Designing a minibinder against a Hymenobacter ASCH domain protein

This site on an ASCH domain-containing protein from Hymenobacter mixes greasy side chains with charged ones. A binder has to cover the nonpolar surface without leaving nearby polar groups short of partners.

Target sequence: MNSLDKVRSWVEMGKQIGKAVRCERGEQPAWLSVGIQKWEGTYKLYISEIREADMTAEKFIRNDLLSYASFEKLLDAYPGQTVPIEELAPLKGQRLFNPRFKDYLYE

Starting binder, 73 residues: RSDMTVEELIEELERLYAGTPESQSVNRARMMLDEVDELREDGSPPALRSAAQSEKALRPFAVAQLEKYEASQ

The binder meets the target mainly through its helices 2 and 3. Each mutant is compared with the baseline, the best design so far, which begins as the starting binder. The structures are modelled, so every effect on binding is a prediction rather than a measurement.

Problem 1. What does Q24E/M32I, in binder helix 2, do? Solution. Predicted binding is greatly reduced, and the mutant is dropped. In the baseline, Q24 hydrogen-bonds to the backbone of target L96 and rests on L96 and F97, while binder M32 lies against target W31 and M55. The mutant has no reliable bound structure. Glutamate lacks glutamine's hydrogen-bond donor and isoleucine branches near the backbone, so either could be responsible.

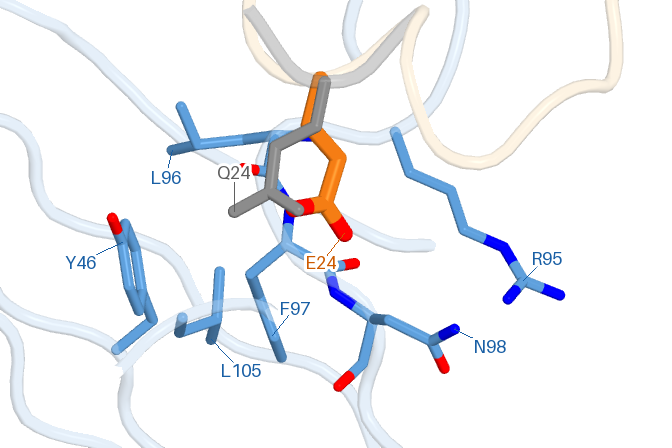
Q24E, overlaid on the baseline pose near target Y46, L96 and F97, with the old side chain gray, the new one orange and target residues blue. Each close-up shows one of several predicted models, with close polar atoms joined by dashes; only those that persist from model to model count as bonds in the text.

Problem 2. How does A57L/F61P, in helix 3, fare? Solution. It is a far poorer predicted binder and cannot be placed confidently on the target. Binder A57 normally touches target E52, and binder F61 covers target M55 and T56 while its backbone hydrogen-bonds to T56. Proline removes the ring and may distort the helix, and leucine may crowd a space that fits alanine.

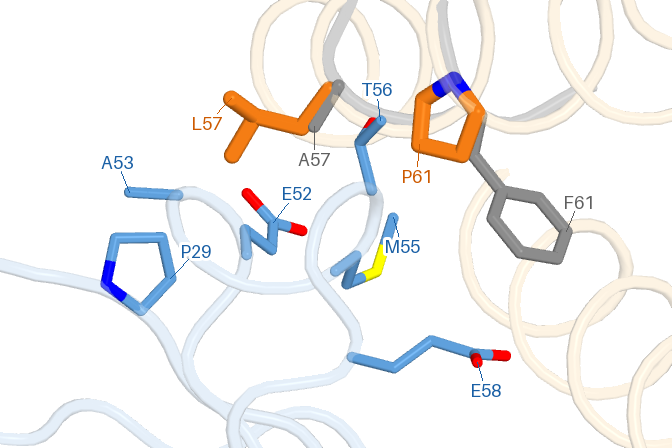
A57L/F61P, overlaid on the baseline pose near target E52, M55 and T56.

Problem 3. What follows when Q24L/S54L puts a leucine in each of helices 2 and 3? Solution. The modelled interaction gets much weaker, with no dependable pose. Leucine's side chain can reproduce neither the hydrogen bond from binder Q24 to the target L96 backbone nor those from binder S54 to target R22 and E52. Leaving those charged groups unpartnered is a plausible cost, though the two mutations cannot be separated.

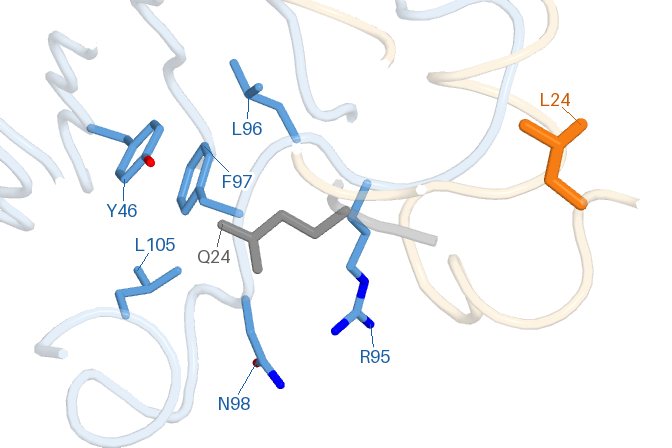
Q24L, overlaid on the baseline pose near target R95, L96 and F97.

Problem 4. What is the effect of E35Y/Q53E, in helices 2 and 3? Solution. Predicted binding is improved, and this becomes the baseline. Binder E35 touched only target W31, whereas the tyrosine spreads across V21, R22 and W31. Binder Q53 hydrogen-bonded to target R22 and touched P29; the glutamate forms a salt bridge with R22. Binder M31 also gains contact with target G18, and binder E38 pairs with target K19. Broader packing and matched charges may both contribute.

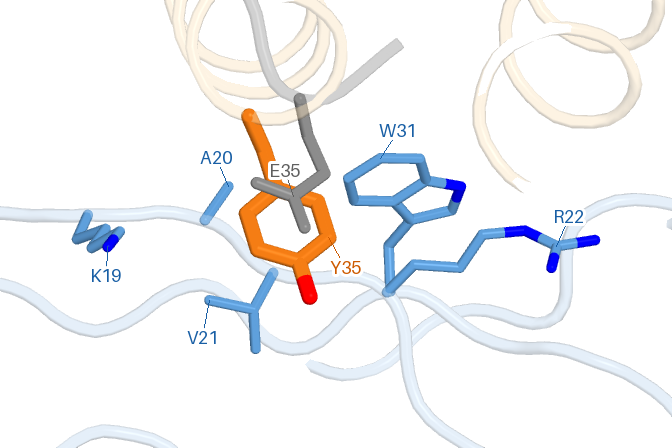
E35Y beside target V21, R22 and W31.

Problem 5. How does S25F, in helix 2, compare? Solution. The mutant is a poorer predicted binder. Binder S25 hydrogen-bonds to target E58, which phenylalanine only grazes. Binder R28 also loses its hydrogen bond to target Y46 and its contact with L96. The ring apparently gives up a polar partner and unsettles a neighbour without finding a surface of its own.

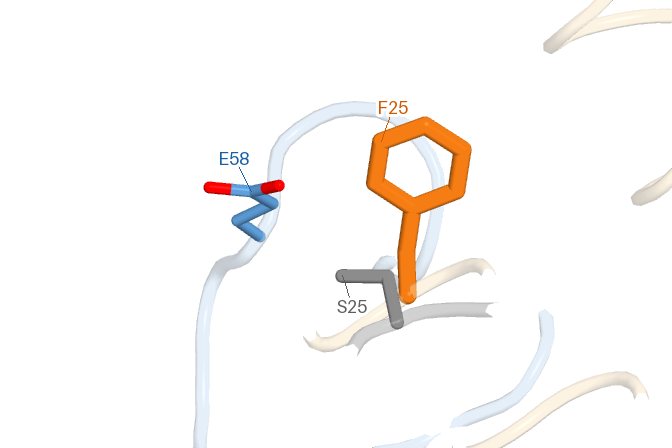
S25F beside target E58.

Problem 6. What happens with M32I alone? Solution. Predicted binding falls sharply, and no trustworthy pose remains. Binder M32 fits against target W31 and M55. Isoleucine is also hydrophobic, so shape is the likely issue: a shorter, branched chain may not follow methionine's flexible path. This mutation could by itself account for the first mutant's result, leaving the effect of Q24E unknown.

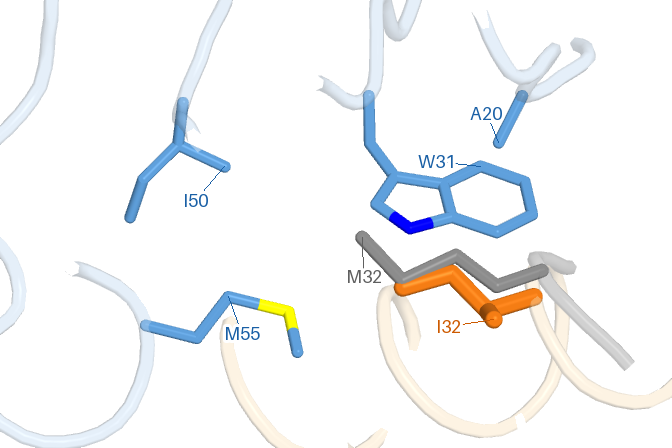
M32I near target A20, W31 and M55.

Problem 7. What does M32V/E53D, which shortens two side chains, do? Solution. The modelled interaction is far weaker, and the binder's position becomes uncertain. Valine branches like isoleucine and has even less reach toward target W31 and M55. Aspartate keeps the charge of binder E53 but may fall short of target R22. The result with isoleucine points toward position 32, without clearing the aspartate.

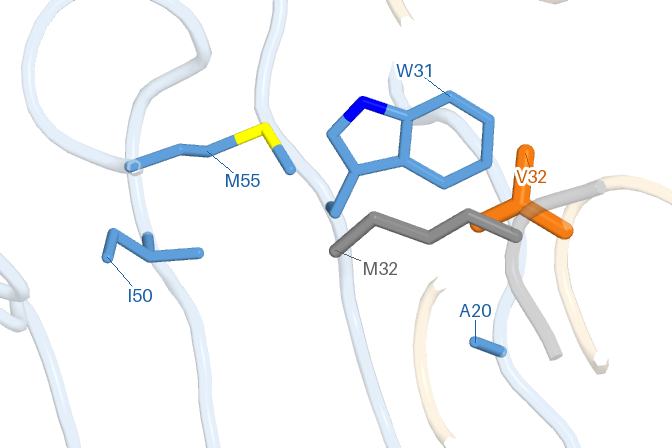
M32V near target A20, W31 and M55.

Problem 8. How does Q24R/N27A, in helix 2, turn out? Solution. It is a better predicted binder and replaces the baseline. Binder Q24 touched target L96 and hydrogen-bonded to its backbone and to Y46. Arginine gives up those bonds but lies along L96, F97 and Y104. Binder N27 touched target Q94 and R95 and bonded to the R95 backbone; alanine sits against Q94 and L96. Binder E14 gains a backbone hydrogen bond to target Q94. The new fit seems to outweigh the lost bonds, though neither mutation can be credited separately.

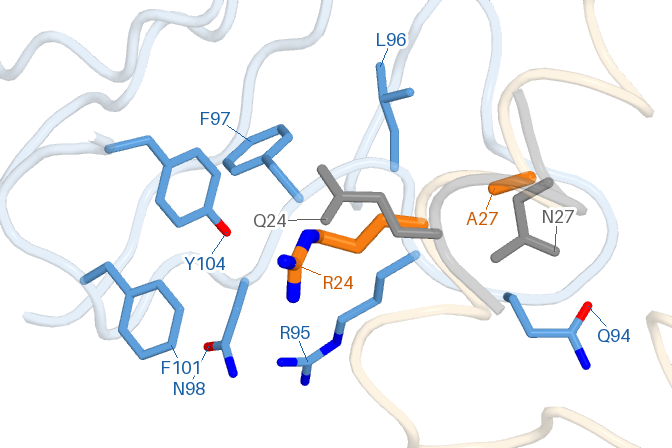
Q24R/N27A beside target Q94, L96, F97 and Y104.

Problem 9. What comes of Y35M/S50D, in helices 2 and 3? Solution. Predicted binding is much reduced, with no convincing complex. Binder Y35 spans target V21, R22 and W31, and methionine may be a poor substitute for its flat ring. Binder S50 hydrogen-bonds to target R22. Aspartate could in principle pair with that arginine, but without a pose its role is unclear.

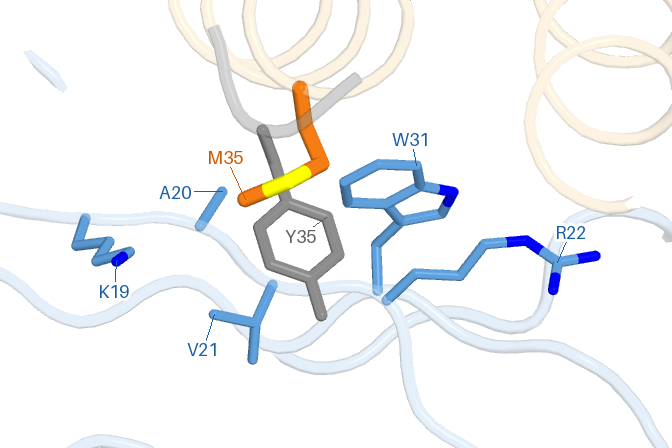
Y35M near target V21, R22 and W31.

Problem 10. What is the effect of M32W/F61R, again in helices 2 and 3? Solution. This is a much poorer predicted binder, lacking a well-defined pose. Binder M32 and F61 both contact target M55, and M32 also meets target W31. Tryptophan may be too bulky for methionine's space, while arginine brings charge to a nonpolar contact. Either could disrupt this patch.

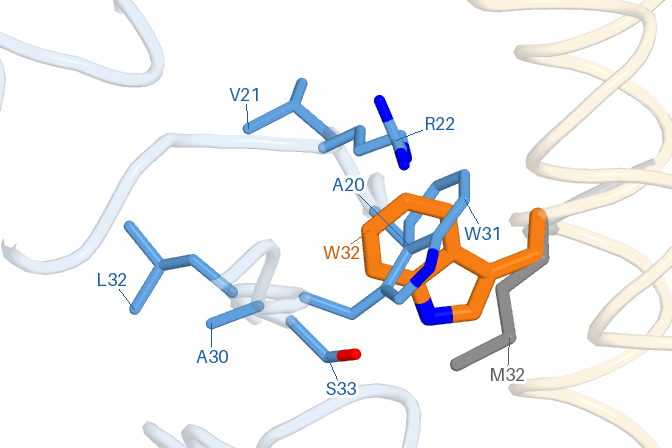
M32W, overlaid on the baseline pose near target A20, W31 and S33.

Problem 11. How does R24W/S54Q fare? Solution. The modelled interaction gets much weaker. Binder W24 keeps arginine's contact with target L96 but trades F97 and Y104 for E58 and F60, adding a main-chain hydrogen bond with R95. Binder Q54 still touches target W31 and leans on R22, but lacks serine's hydrogen bond to it. Although binder V26 now meets target Q94, binder E14 loses its bond to Q94, and binder Y35 and S50 lose hold of target R22. The larger residues appear to shift the interface at a net cost.

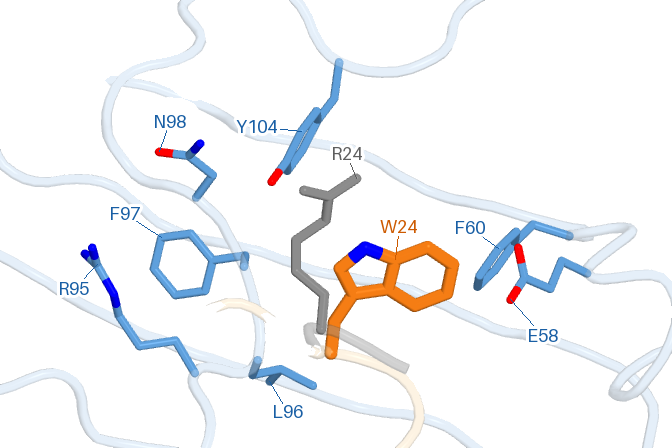
R24W near target E58, F60, L96 and F97.

Problem 12. What does E38Y/E53M, in helices 2 and 3, do? Solution. Predicted binding drops steeply. Binder E38 and E53 form salt bridges with target K19 and R22, respectively. The tyrosine finds no lasting contact, the methionine only brushes R22, and binder S50 loses its hydrogen bond to R22 as well. These basic target residues seem to favor acidic partners, though the cost of each loss is unknown.

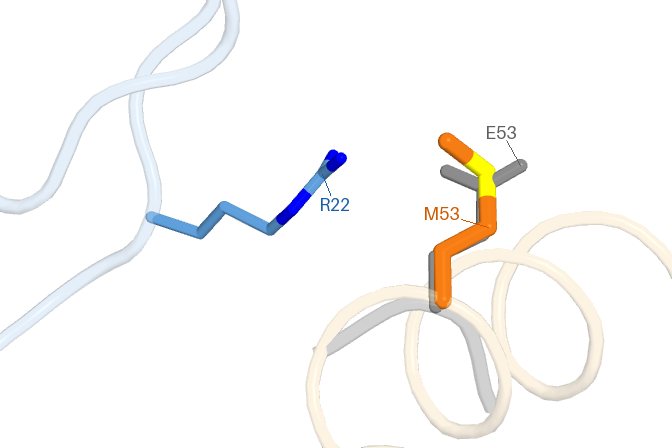
E53M beside target R22.

Problem 13. What about E38R/F61A? Solution. Predicted binding is reduced. Binder R38 places a positive charge near target K19, where glutamate made a salt bridge. Binder A61 still touches target M55, with less surface to offer than phenylalanine. Binder S54 gains a hydrogen bond to target E52, but binder S25, M31 and S50 lose their contacts with target E58, G18 and R22, respectively. Repulsion and thinner packing are both plausible causes.

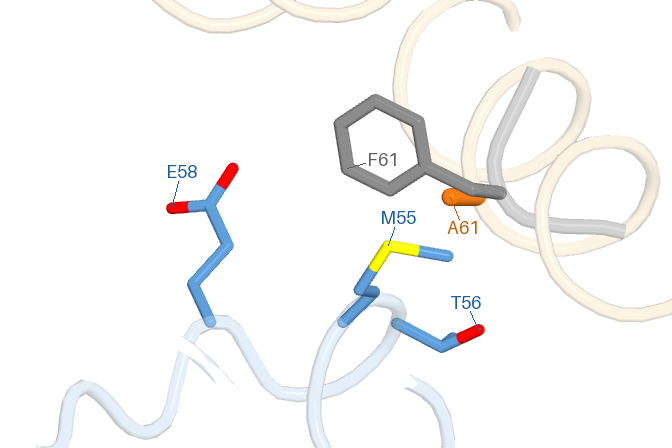
F61A near target M55, T56 and E58.

Problem 14. How does A27D/Y35Q, in helix 2, compare? Solution. It is a far poorer predicted binder, with no credible placement. Aspartate adds bulk and charge where binder A27 nestles against target Q94 and L96. Glutamine removes the binder ring that covers target V21, R22 and W31. Both mutants that replace Y35 fare badly, which suggests the ring matters, but each carries another mutation.

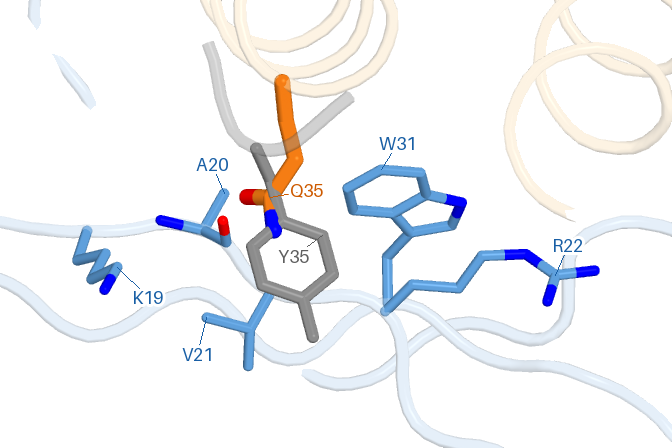
Y35Q near target V21, R22 and W31.

Problem 15. What follows from F61W, in helix 3? Solution. The modelled interaction gets stronger, and the mutation joins the baseline. Tryptophan rests on target M55 as phenylalanine did, and binder L58 now contacts M55 too. The broader ring probably encloses this methionine more fully. As the only mutation, it can be credited with the gain.

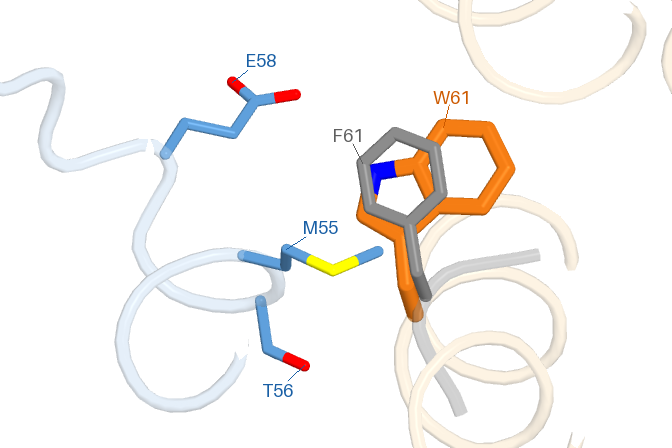
F61W near target M55, T56 and E58.

Problem 16. What does S50D/K68R, in helix 3, do? Solution. Predicted binding is reduced, so the baseline stays. Binder S50 hydrogen-bonds to target R22 and E24, whereas aspartate forms a salt bridge with R22 alone. Binder K68 had no persistent contact, and arginine bonds to the backbone of target T56. These favorable-looking contacts do not readily explain the decline, though aspartate may be unwelcome near the acidic target E24.

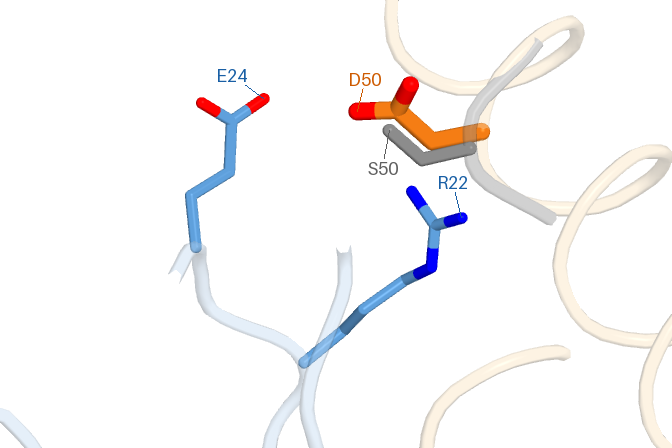
S50D beside target R22 and E24.

The best design carries Q24R/N27A/E35Y/Q53E/F61W. It is a far better predicted binder than the start, with a confidently modelled interface.

Final binder: RSDMTVEELIEELERLYAGTPESRSVARARMMLDYVDELREDGSPPALRSAAESEKALRPWAVAQLEKYEASQ

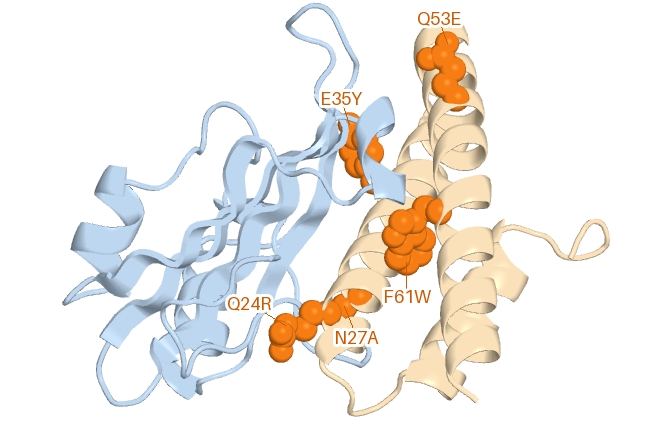
The final complex, with the target pale blue, the binder pale orange and side chains that differ from the start as orange spheres.

The predictions favor a binder with closely fitted nonpolar contacts. Around target W31 and M55, that means flexible methionine at binder position 32, tryptophan at 61 and tyrosine at 35. Against the target stretch from Q94 to Y104, they favor long arginine at binder position 24 together with small alanine at 27. Binder R28 and M31, never mutated, also contact target L96.

For the polar contacts, the predictions favor glutamates at binder positions 38 and 53, facing target K19 and R22, and small hydrogen-bonding serines at 25, 50 and 54. The clearest things to avoid are isoleucine at binder position 32 and phenylalanine at 25, each tested alone. Paired mutations also caution against other replacements for binder M32, losing the rings at 35 and 61, removing or reversing the acidic charges, and substituting larger or charged residues for the serines.